Interviewer: What chemical problem does this site on SdhE, an FAD assembly factor from Gammaproteobacteria, pose for a minibinder?

Designer: It mixes exposed hydrophobic side chains with acidic ones and with loop backbone. A binder has to cover the greasy parts while leaving the polar groups either a partner or access to water.

Interviewer: The target sequence is: MKDTSEKKKLTWQCRRGMLELDVILSPFLQQHFDSLSVEQQTIFADLLNEADPDLYTWLMGYGTCDDPRLDQIIQLIRVKMQISQ

The 92-residue starting binder is: SRVRQQLHFLRIFVRLVAQLIENDEVSEDFAERLRARIKKTAREFRANARRALRRASGAEAREIREFLRAIPRFERRIDRAVREFRARVRAQ

What kind of evidence are we discussing?

Designer: Every structure and binding outcome here is computed, and none has been measured. Each step is compared with the parent, meaning the best design so far.

Interviewer: What does H8M/L16I, in the binder's first helix, do?

Designer: It is predicted to weaken binding. In the parent, H8 only grazes target M60, Y62, I83 and Q85, while L16 rests against target V23. The variant has no reliable placement, so I cannot describe its contacts or say which mutation is responsible.

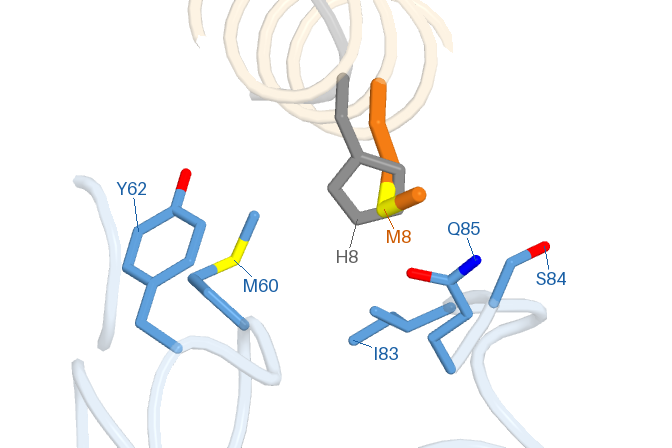
H8M beside target M60, Y62, I83, S84 and Q85, with the old side chain gray, the new one orange and target residues blue. Here and below, any dashes link polar atoms that lie close in one sampled model; some don't hold up in repeat predictions, and the text doesn't count them.

Interviewer: And F9M, on the same helix?

Designer: That is predicted to be neutral, and the parent stays. Methionine lies against target E20, Y56 and M60 just as phenylalanine does, which suggests that an aromatic ring is dispensable here.

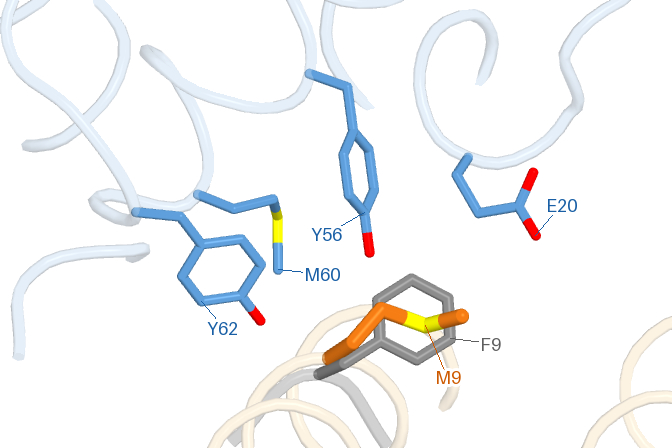
F9M with target E20, Y56, M60 and Y62.

Interviewer: What about V17S, farther along?

Designer: Predicted binding is much stronger, and this becomes the parent. Valine and serine both merely brush target V23, so the contacts do not explain the gain. Perhaps a smaller side chain lets the helix settle more comfortably against the target.

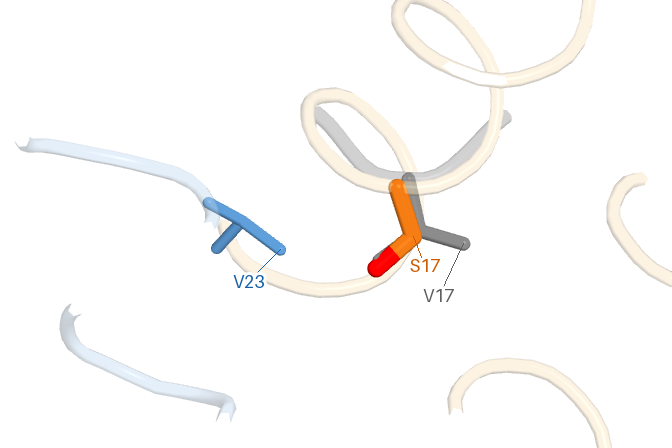
V17S beside target V23.

Interviewer: With S17 in place, how does Q5I/R33W fare?

Designer: It comes out far behind in the prediction. The parent's Q5, on the first helix, meets target Y62, and R33, on the second, meets target L19. The variant cannot be placed with confidence. Both replacements are more hydrophobic, but this step cannot separate their effects.

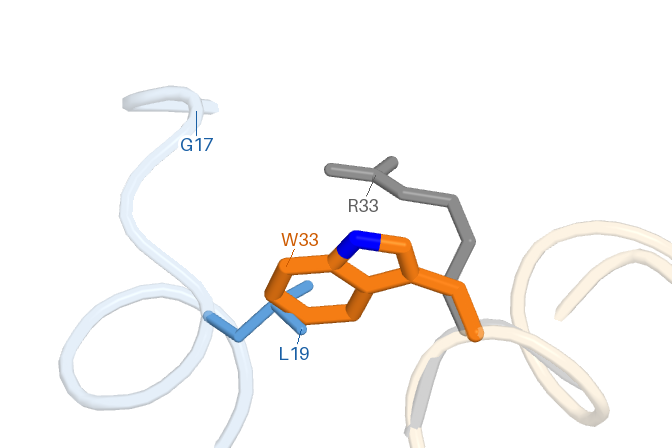
R33W laid onto the parent's pose, near target G17 and L19.

Interviewer: What happens with L16K/F74L?

Designer: The pair is predicted to be strongly deleterious. In this parent L16 covers target V23 and I24, while F74, on the third helix, has no consistent target contact. No dependable bound arrangement emerges. Lysine would bring a charge to a hydrophobic patch, though losing F74 might also disturb the binder's own fold.

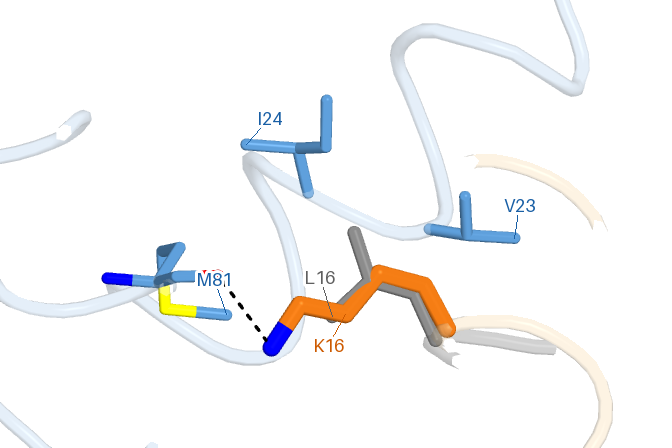
L16K with target V23, I24 and M81.

Interviewer: And R33L, in the second helix?

Designer: Predicted binding is weaker. Leucine touches target L19 as arginine does, so the contacts leave the loss unexplained. Arginine's positive charge may suit the acidic neighborhood better.

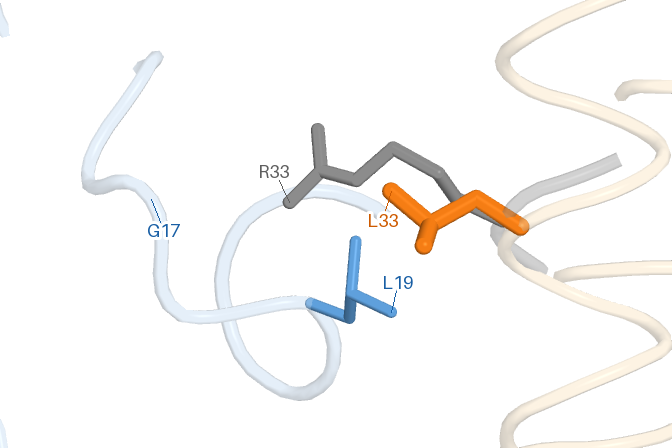
R33L near target G17 and L19.

Interviewer: Back on the first helix, what does F13L do?

Designer: It is predicted to weaken binding greatly. F13 spreads across target L19, E20 and V23, whereas leucine reaches only E20. The smaller side chain is still hydrophobic, but it apparently cannot span the patch as the flat ring does.

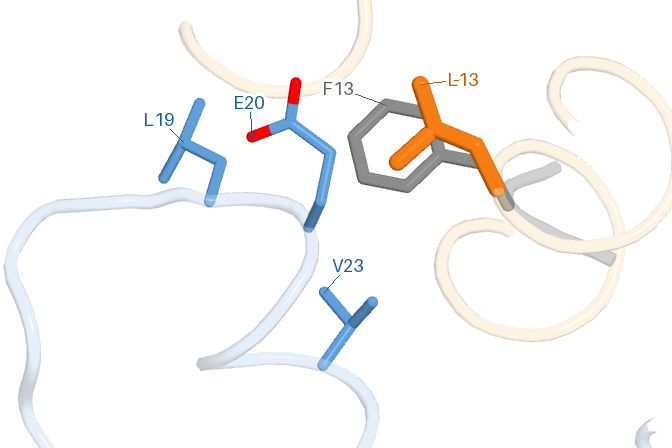
F13L with target L19, E20 and V23.

Interviewer: How about F30Y, in the second helix?

Designer: It comes out level in the prediction, so F30 stays. Tyrosine keeps the contact with target L19 and adds a hydrogen bond to target D22. That bond may only repay the cost of taking both polar groups away from water.

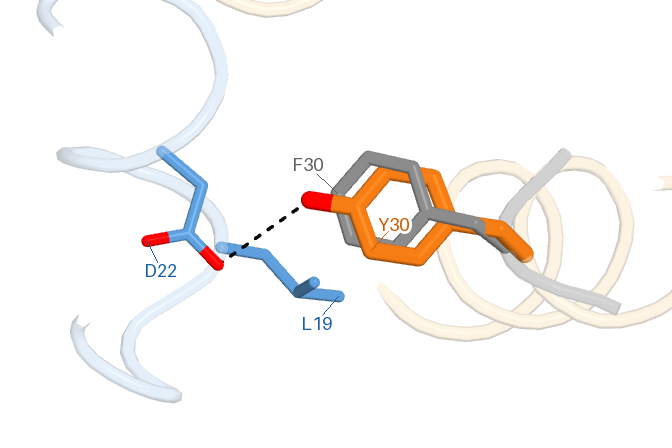
F30Y beside target L19 and D22.

Interviewer: What does S17R do to the parent?

Designer: Predicted binding is far weaker. Serine sits just within reach of target V23, and with arginine the binder finds no convincing position. Since serine also outranks valine, I infer that there is little room here, although arginine's charge could contribute.

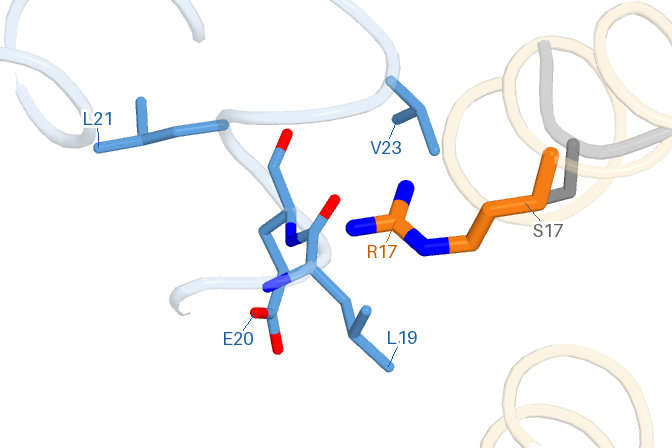
S17R laid onto the parent's pose, with target L19, E20, L21 and V23.

Interviewer: And R37L, in the second helix?

Designer: That mutation is predicted to be deleterious. R37 lies against target L19 and forms a salt bridge with target E20. Leucine preserves the packing but cannot pair with the carboxylate, which probably accounts for the loss.

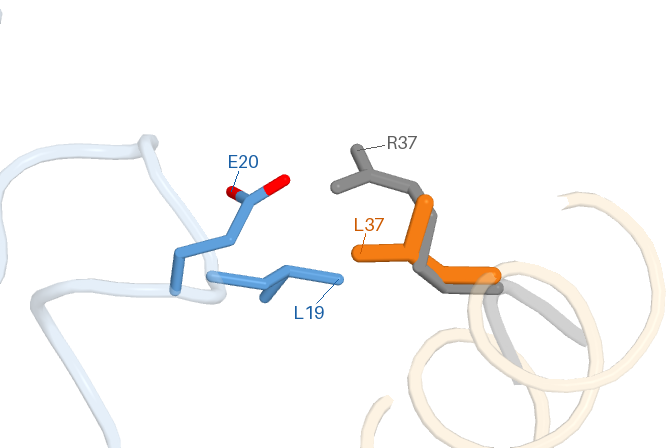
R37L with target L19 and E20.

Interviewer: How does F13W compare with the parent?

Designer: It comes out behind in the prediction, though by less than leucine. Tryptophan retains target L19 and E20 but loses V23. An aromatic face seems useful, with the larger ring fitting less well than phenylalanine.

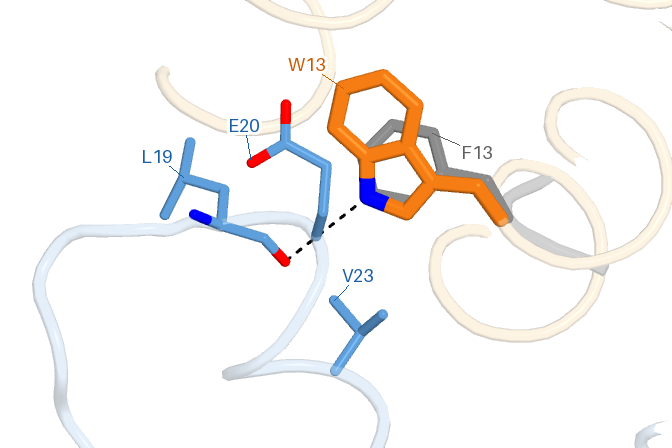
F13W with target L19, E20 and V23.

Interviewer: And F13R?

Designer: It is predicted to weaken binding sharply. Arginine might in principle pair with target E20, but no trustworthy complex results. A flexible, charged chain is probably a poor substitute for the ring covering target L19 and V23.

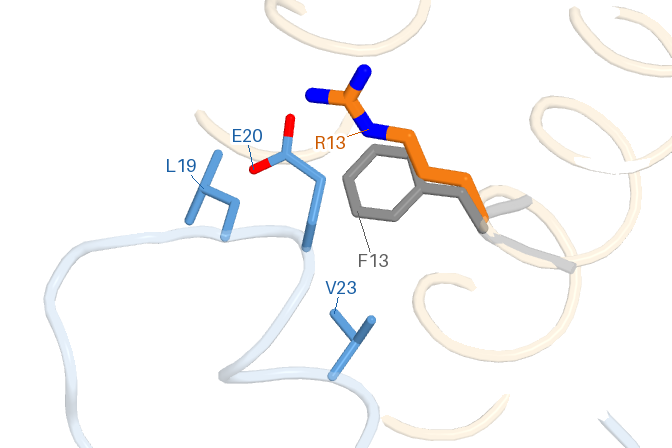
F13R laid onto the parent's pose, with target L19, E20 and V23.

Interviewer: What about L16Y/L34F, across the first and second helices?

Designer: Predicted binding is much weaker. The parent's L16 sits on target V23 and I24, and L34 on target L19 and V23. The variant's placement is uncertain. Bulkier rings may crowd this shared patch, but neither mutation can be blamed individually.

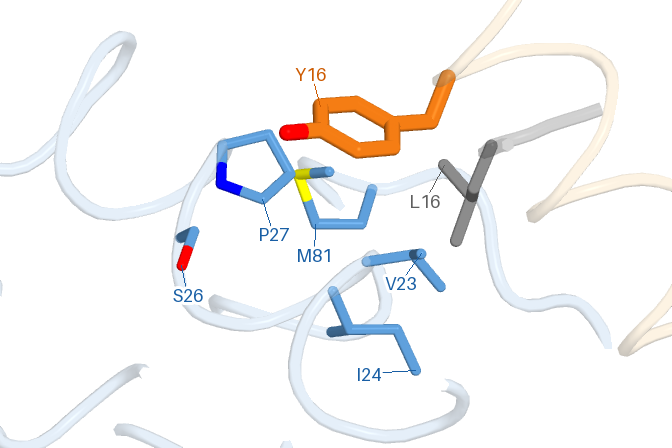
L16Y with target V23, I24, S26, P27 and M81.

Interviewer: What does L7H/I12V do on the first helix?

Designer: It is predicted to strengthen binding, and both mutations join S17 in the parent. Position 7 makes no lasting target contact as leucine or histidine. V12 meets target M60 and I83 just as the slightly larger isoleucine does. These contacts reveal neither the reason for the gain nor which mutation supplies it.

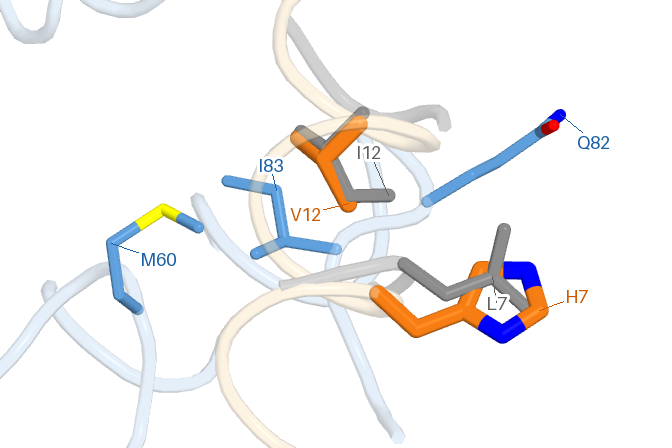
L7H/I12V with target M60, Q82 and I83.

Interviewer: How does R33W fare alone on this parent?

Designer: It falls far behind in the prediction. Arginine leans on target L19, while the tryptophan variant has no reliable docking position. So R33W can do harm without Q5I, at least in this background. Together with R33L, that suggests a preference for a flexible, charged side chain over a hydrophobic one.

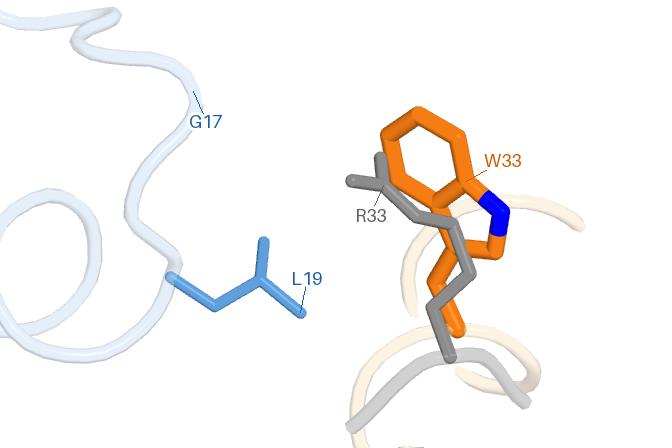
R33W near target G17 and L19.

Interviewer: And F9G, in the first helix?

Designer: It is predicted to be beneficial and is carried forward. The ring's packing against target E20, Y56 and M60 disappears, and G9 makes a backbone hydrogen bond to target Y62. Elsewhere, binder R11 gains a hydrogen bond to the backbone of target Q85, while binder H8 stops packing against that residue. Glycine usually destabilizes a helix, but here it may allow an approach that both phenylalanine and methionine obstruct.

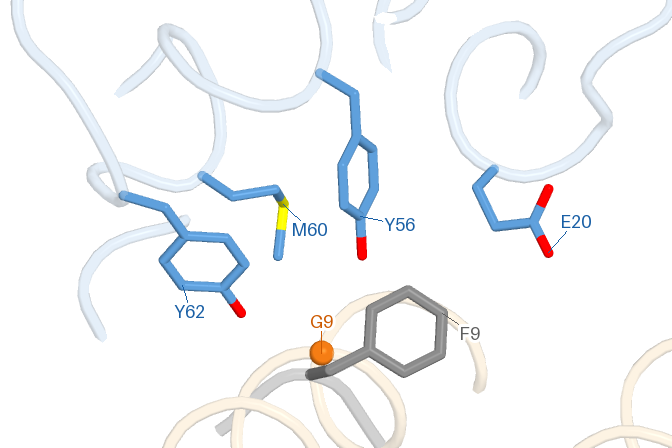
F9G with target E20, Y56, M60 and Y62.

Interviewer: Which design ranks best overall?

Designer: The one carrying L7H/F9G/I12V/V17S, whose predicted binding is far stronger than the start's, with a confidently modelled interface. Its sequence is: SRVRQQHHGLRVFVRLSAQLIENDEVSEDFAERLRARIKKTAREFRANARRALRRASGAEAREIREFLRAIPRFERRIDRAVREFRARVRAQ

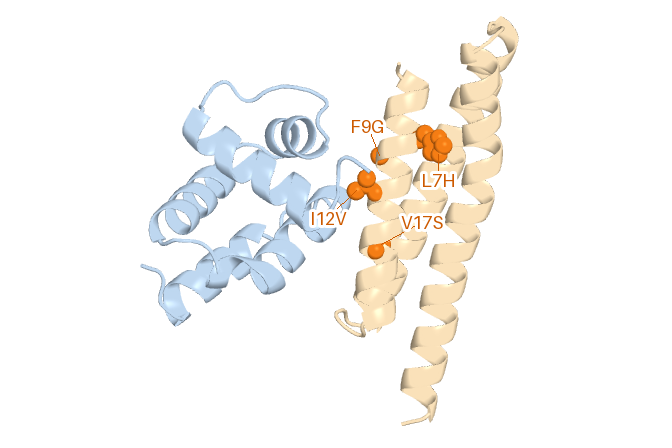
The whole final complex, with the target pale blue, the binder pale orange and side chains that differ from the start as orange spheres.

Interviewer: What does this target want from a binder?

Designer: The predictions favor closely fitted hydrophobic cover for target L19 and V23. Binder F13 spans both and outranks leucine, tryptophan and arginine. Around it sit binder L16, L20, L34 and an aromatic at 30, where tyrosine does as well as phenylalanine. Arginine is favored at binder 37, where it pairs with target E20, and at 33.

Toward the target's loops, the modelled interface is more polar. Binder Q5, H8 and G9 hydrogen-bond to target Y62, and binder H8, R11 and R15 to the backbone of the target's C-terminal stretch. Binder V12 supplies hydrophobic contact with target M60 and I83.

The predictions also favor small residues in the binder's first helix, with glycine at 9 and serine at 17. They argue against bulk at 17, charge at 13, and trading the arginines at 33 and 37 for hydrophobic side chains. Replacing binder L16 also looks risky, though that evidence comes only from paired mutations.